Designing a minibinder against a DUF3305 domain-containing protein

A helix-borne tyrosine stands out among the leucines, alanines and charged residues of the site considered here. The target is a DUF3305 domain-containing protein from Pseudomonadota, possibly just one domain of it, and the binder is a 66-residue minibinder that meets it with two helices.

Target sequence: MEESSVTLAVIMERMRLANKWADHRWEAIGVVPQPDDAAPGEARVVVDERDRTHWLFPGFALRLRADEAEDYLLNVTAAEPRVFVVWRMDGELARPAWVTASYGSAARTLDAGEHVDGAPMPATLREWVEAFARAHYRPPEKKGRFAATRHA

Starting binder: ETRAERRRRASREIKYYLRMAYKYLRRLLFDPSLSGEERAEVARMGEEAGKKFAEAFNELRELLAQ

Folding the sequences together gives this model.
Amino acid sequence: MEESSVTLAVIMERMRLANKWADHRWEAIGVVPQPDDAAPGEARVVVDERDRTHWLFPGFALRLRADEAEDYLLNVTAAEPRVFVVWRMDGELARPAWVTASYGSAARTLDAGEHVDGAPMPATLREWVEAFARAHYRPPEKKGRFAATRHA
Amino acid sequence: ETRAERRRRASREIKYYLRMAYKYLRRLLFDPSLSGEERAEVARMGEEAGKKFAEAFNELRELLAQ
């Protein structure tokens, strides 16, 4: 199976809410490519303001698979290419679980009720994703390709 | 429209517009018969489908976030 990957750090934002029913709202707002030799690390606060806090979570592989090339191509040709971040509450902290460039995977995961946010795809990632997708995309196999024995 | 109805509609629209976006992408890549004008039209239809998908995706996301 043909695969390629890049390691990302995920930026999660905790935003203070004004309404009296919830104190904060979480969202995955960004991804940042990590150097190949970056060590895994603990989550850390990188912005701490009155109404918002940004947490950096290192060490998430963005994996590209050849059999998902169409999903990636659809993504990178859209007006705003995205890296989708799936996250879950871990106590009081919204922790990323995994990332994907696949529209189909993101849509299915969101429909299953999990938290999914689309972060902007950095330009260098977009170039890599597009190159991979174009190299591996094949037309969908037609139904009647053939099982028929008519050739005989 | 109730919250449950909105969720179901968003889920249906996600599936529909994703399918439409795939259809137009496949035409742009694999239909050699498209004229320049036809190609531009198919590209515009694909862009619109992608935009509608993104709108439905965001609606579902907001509904699930409570």

All structures and binding effects below are computed estimates that only experiments could confirm. Each round mutates the parent sequence, meaning the best design so far, and only a predicted improvement replaces it.

Round 1. Q: What's L25F likely to do to binding? A: Likely diminish it. In binder helix 1, L25 rests against the target's L73 and L74. Phenylalanine keeps only L73, and binder A21 also loses L74, suggesting that the bulkier ring fits this hydrophobic patch less well. Leucine stays.

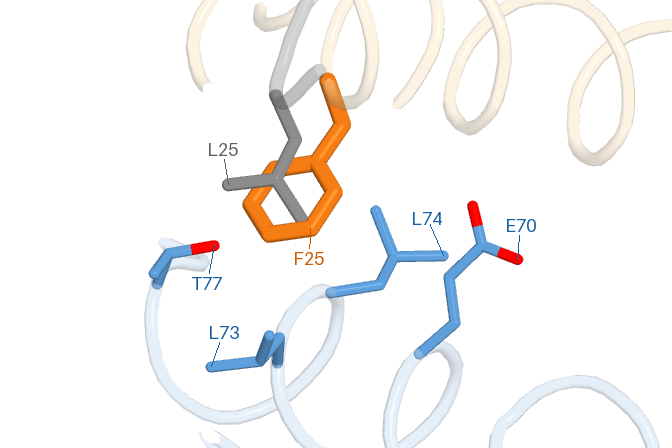
L25F, with the old side chain in gray, the new one in orange, and target E70, L73, L74 and T77 in blue. Here and below, any dashes link polar atoms that lie close in one sampled model; the text counts only contacts that most of the models share.

Round 2. Q: How would L25R/F53V change the interaction with the target? A: It is predicted to weaken it greatly. Binder L25 normally covers target L73 and L74, while F53 in helix 2 covers target Y103 and A107. The variant cannot be placed reliably. A charge on the first patch or a smaller side chain on the second could be responsible.

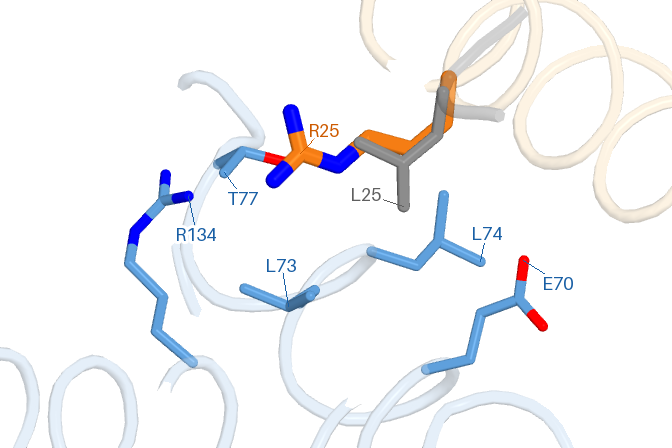
L25R beside target E70, L73, L74, T77 and R134.

Round 3. Q: If A65S were made, would you expect a stronger or weaker binder? A: Weaker, by prediction. Near the end of helix 2, A65 only grazes target R25, and serine makes no lasting contact. The contacts do not explain the loss.

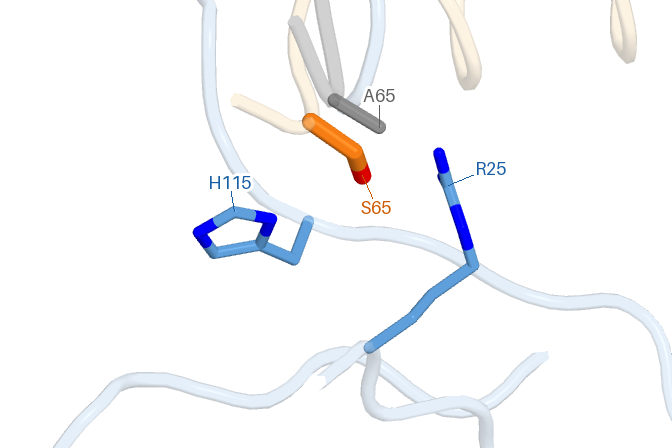
A65S near target R25 and H115.

Round 4. Q: Claim: the L64A variant is a better binder than the parent sequence. Agree or disagree? A: Disagree; it is predicted to bind worse. L64, late in helix 2, lies against target L110 and G113. Alanine holds neither, presumably because its methyl group is too short to reach them.

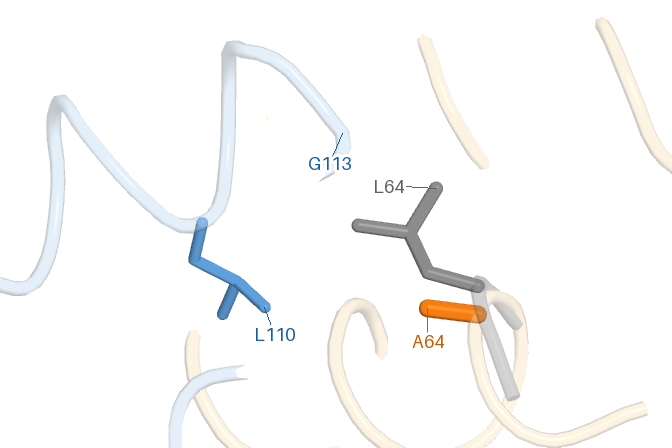
L64A with target L110 and G113.

Round 5. Q: What does L18M do to the strength of the complex? A: Weakens it, as modelled. L18 in helix 1 leans on target Y103. Methionine meets target A107 instead, and binder A21 loses target L74. Both side chains are hydrophobic, so shape seems to matter here.

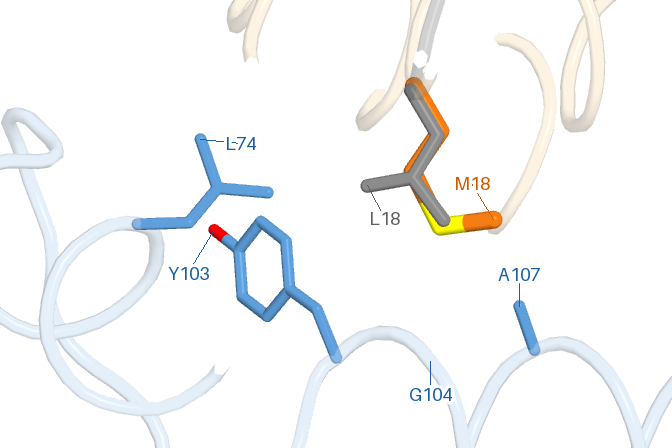
L18M among target L74, Y103, G104 and A107.

Round 6. Q: What's A54M likely to do to binding? A: Likely enhance it. A54 in helix 2 has no consistent partner, whereas methionine reaches target F84. Its long, flexible side chain probably adds hydrophobic packing against a ring that alanine cannot reach. A54M joins the parent sequence.

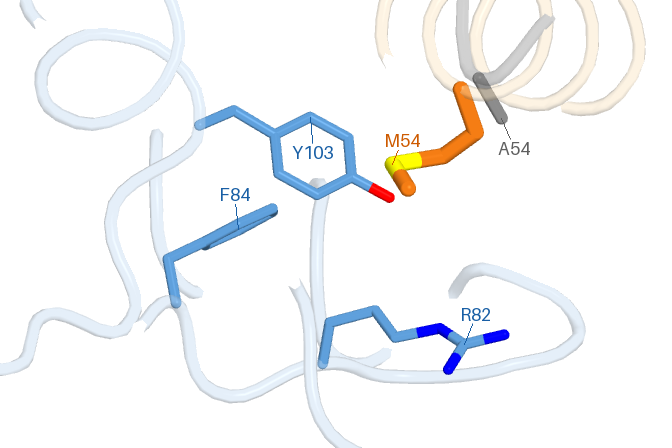
A54M with target R82, F84 and Y103.

Round 7. Q: How would F57S change the interaction with the target? A: It would be expected to weaken it sharply. F57 in helix 2 nestles among target F84, A106, A107, L110 and V116. With serine, no dependable binding arrangement emerges. A small polar residue probably leaves this nonpolar surface unfilled.

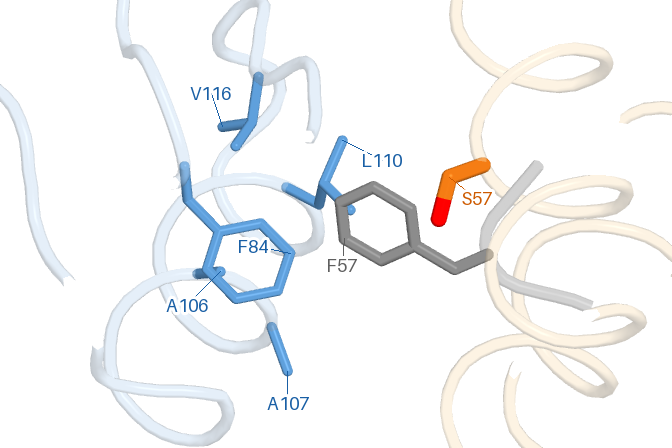
F57S among target F84, A106, A107, L110 and V116.

Round 8. Q: If F57N were made, would you call the result a stronger or weaker binder? A: Much weaker, as computed. Asparagine is larger than serine, yet the binder's placement is again uncertain. Its amide presumably finds few hydrogen-bond partners in the hydrophobic cluster that phenylalanine occupies.

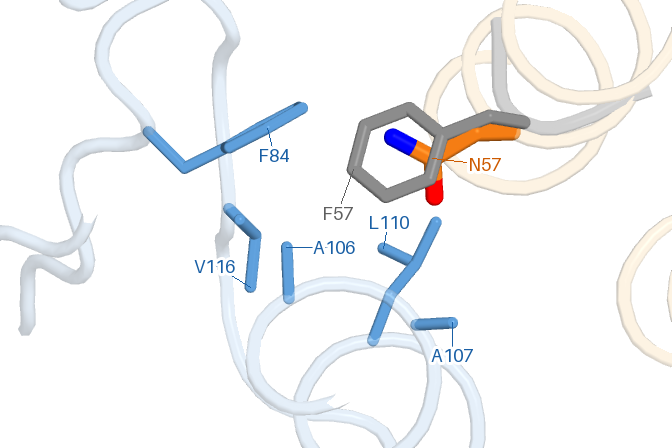
F57N laid onto the earlier design's pose, with target F84, A106, A107, L110 and V116.

Round 9. Q: Claim: the L29R variant binds better than the parent sequence. Agree or disagree? A: Agree, it is predicted to bind better. Arginine at this helix 1 position keeps leucine's contact with target Y137, and neighboring binder F30 gains target R138. Arginine can lie along an aromatic ring while exposing its charge to water, which may suit this spot. L29R is carried forward.

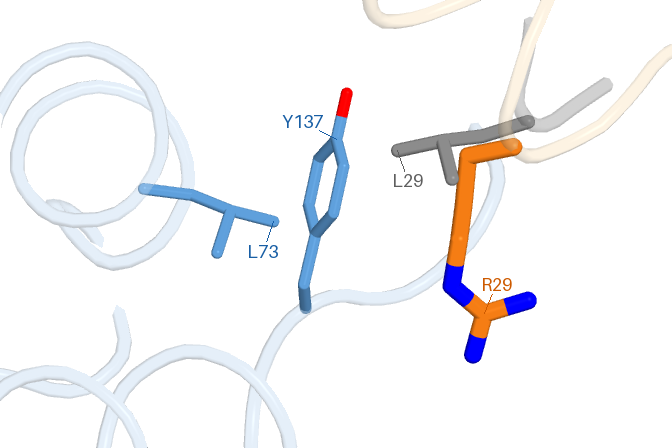
L29R beside target L73 and Y137.

Round 10. Q: What does Y22R/F57M do to the strength of the complex? A: Strengthens it, by prediction. In helix 1, Y22 touches target E70, D71 and L74, hydrogen bonding to D71. Arginine gives up L74 but forms salt bridges with both acids, despite the target's positive R108 nearby. At binder position 57, methionine keeps target A106, A107 and L110 while losing F84 and V116, and binder L64 picks up target G113. The salt bridges are a plausible benefit, but neither mutation is tested alone. Both enter the parent sequence.

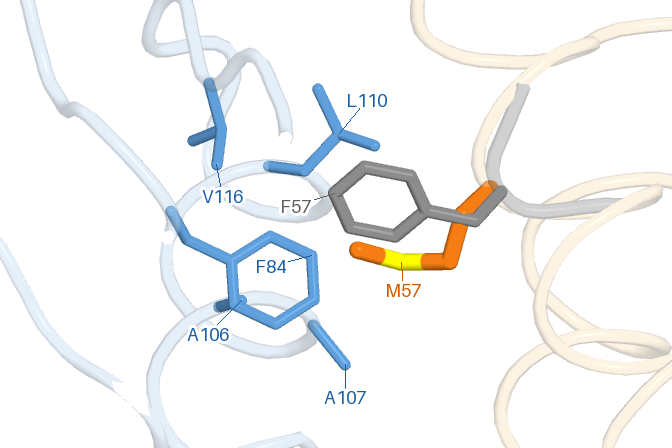
F57M among target F84, A106, A107, L110 and V116.

Round 11. Q: What's F30N likely to do to binding? A: Likely nothing. F30 in helix 1 spreads across the target loop from Y137 to P140. Asparagine keeps only P139, binder R22 loses its salt bridge to target E70, and binder L25 loses target Y137. The contacts leave unexplained why this costs so little. F30 stays.

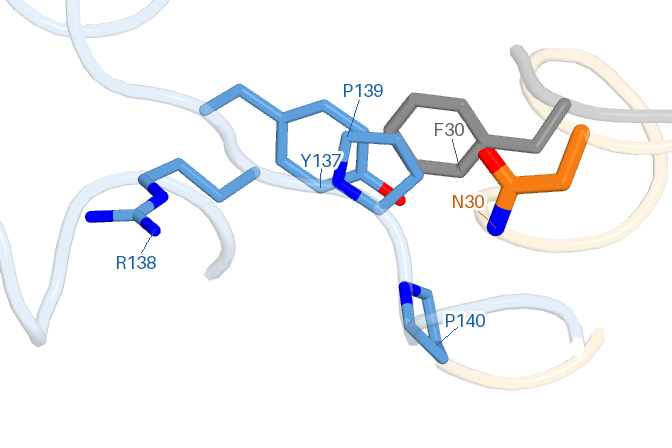
F30N against target Y137, R138, P139 and P140.

Round 12. Q: How would R22K change the interaction with the target? A: It likely wouldn't change it. Lysine bridges only to target D71 where arginine bridges to E70 too, and binder R26 loses its packing against E70. However, lysine touches target L74 and avoids target R108, so the gains and losses may cancel. Arginine remains.

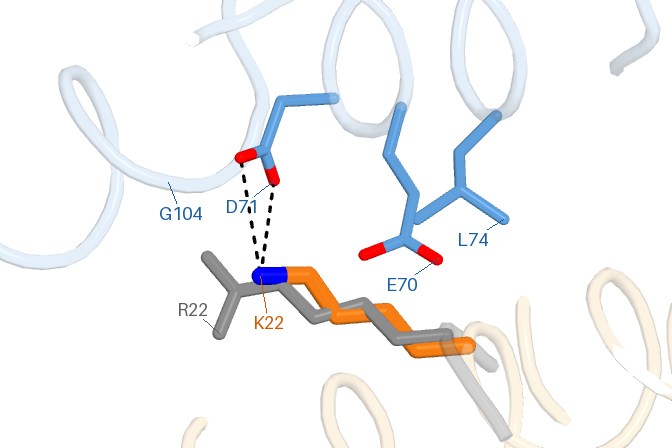
R22K with target E70, D71, L74 and G104.

Round 13. Q: If R61K were made, would the binder be stronger or weaker? A: Neither; predicted binding is comparable. In helix 2, both residues form salt bridges with target E27 and D117 and touch L110. Lysine sheds the packing against D117, but also the close approach to target R25. Positive charge appears sufficient, and R61 is retained.

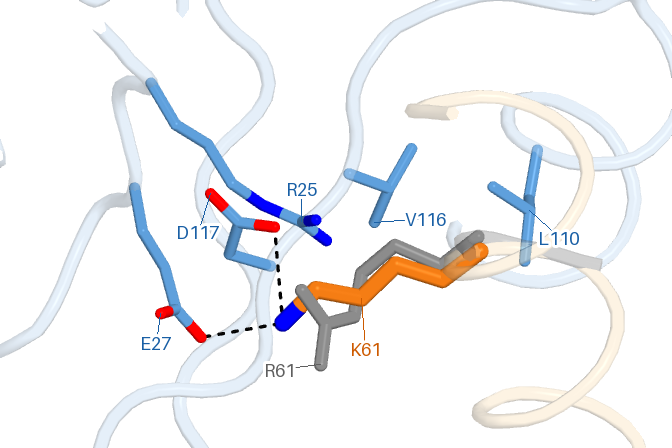
R61K among target R25, E27, L110, V116 and D117.

Round 14. Q: Claim: the F53Y/L64F variant is a better binder than the parent sequence. Agree or disagree? A: Disagree; it is computed to be about equal. Tyrosine stays against target Y103 and hydrogen bonds to its backbone, but loses A107. Phenylalanine at 64 keeps target L110 and G113, while binder L25 loses target L73. The pair seems tolerated but is not adopted.

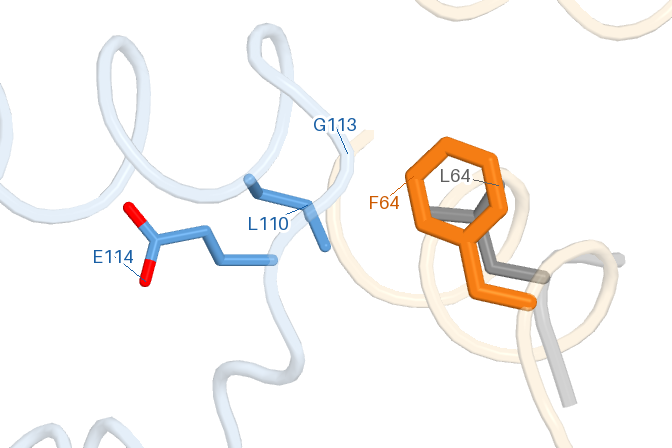
L64F beside target L110, G113 and E114.

Round 15. Q: What does F53I do to the strength of the complex? A: Weakens it greatly, as modelled. Isoleucine keeps target Y103 but loses A107, and binder A21, M54 and L64 lose target L74, F84 and L110, respectively. New hydrogen bonds from binder R7 and R61 to the target backbone, and a contact between binder L60 and target D111, do not compensate. An aromatic ring at 53 may help seat both helices.

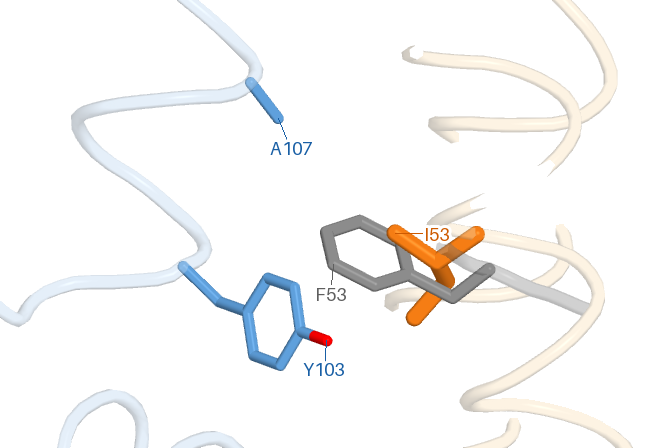
F53I with target Y103 and A107.

Round 16. Q: What's M57F/L60A likely to do to binding? A: Likely very little. Phenylalanine regains target F84 and V116. One helical turn away, alanine only brushes target L110, which L60 rests against, and binder L64 loses target L110 and G113. Packing gained in one place may offset packing lost in another, and the parent sequence stands.

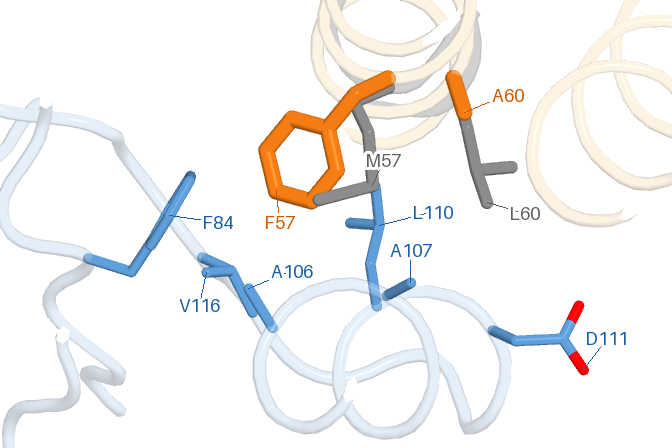
M57F/L60A among target F84, A106, A107, L110, D111 and V116.

Round 17. Q: How would A21P/R22A change the interaction with the target? A: It is predicted to weaken it severely. In the parent sequence, A21 touches target L74 and R22 pairs with target E70 and D71. The variant has no trustworthy bound structure. Proline may distort helix 1, and alanine cannot form salt bridges, but these effects cannot be separated here.

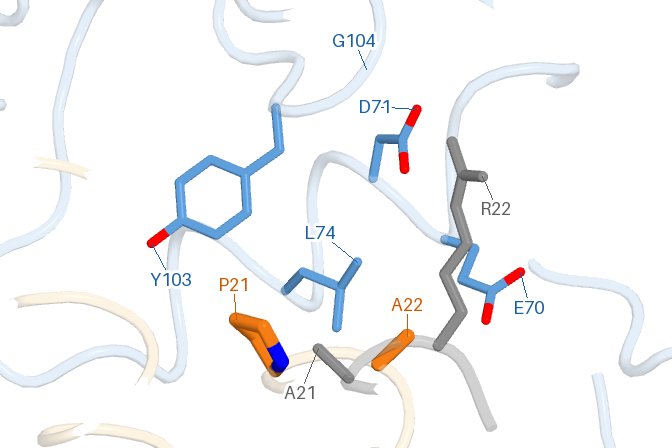
A21P/R22A near target E70, D71, L74, Y103 and G104.

Round 18. Q: If L18S were made, would you expect a stronger or weaker binder? A: Weaker, by prediction. Serine loses leucine's contact with target Y103 and finds no steady replacement. Binder A21 loses target L74, though binder R22 no longer sits close to target R108. As with methionine, the lost packing is the probable cost.

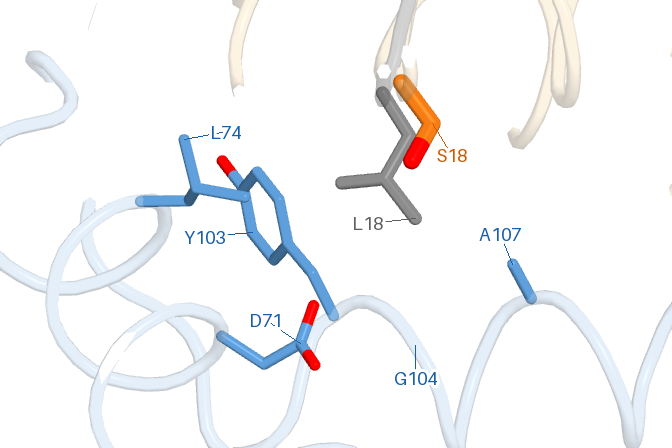
L18S among target D71, L74, Y103, G104 and A107.

The best design overall is Y22R/L29R/A54M/F57M, reached in round 10. It is predicted to bind far better than the starting binder, and its interface is modelled with confidence.

Final binder: ETRAERRRRASREIKYYLRMARKYLRRLRFDPSLSGEERAEVARMGEEAGKKFMEAMNELRELLAQ

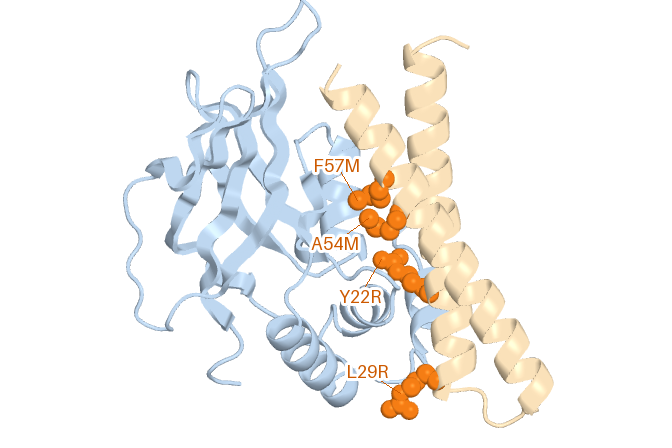
The whole final complex, with the target pale blue, the binder pale orange, and the side chains of Y22R/L29R/A54M/F57M as orange spheres.

What does this target want from a binder? The predictions favor a hydrophobic center flanked by complementary charges. On binder helix 2, that means an aromatic ring at 53 against target Y103, methionine at 54 reaching target F84, phenylalanine or methionine at 57 over target A106, A107 and L110, and a large nonpolar residue at 64. On helix 1, they favor leucine at 18 against target Y103, with A21 and L25 against target L74.

Around that center, they favor arginine or lysine at binder positions 22 and 61, facing the target's E70/D71 and E27/D117 pairs respectively, and arginine at 29 along target Y137. Binder position 30 appears more forgiving. They argue against small polar residues at 57, isoleucine at 53, methionine or serine at 18, phenylalanine at 25, alanine at 64 and serine at 65. The pairs L25R/F53V and A21P/R22A are also best avoided, although their individual mutations remain untested.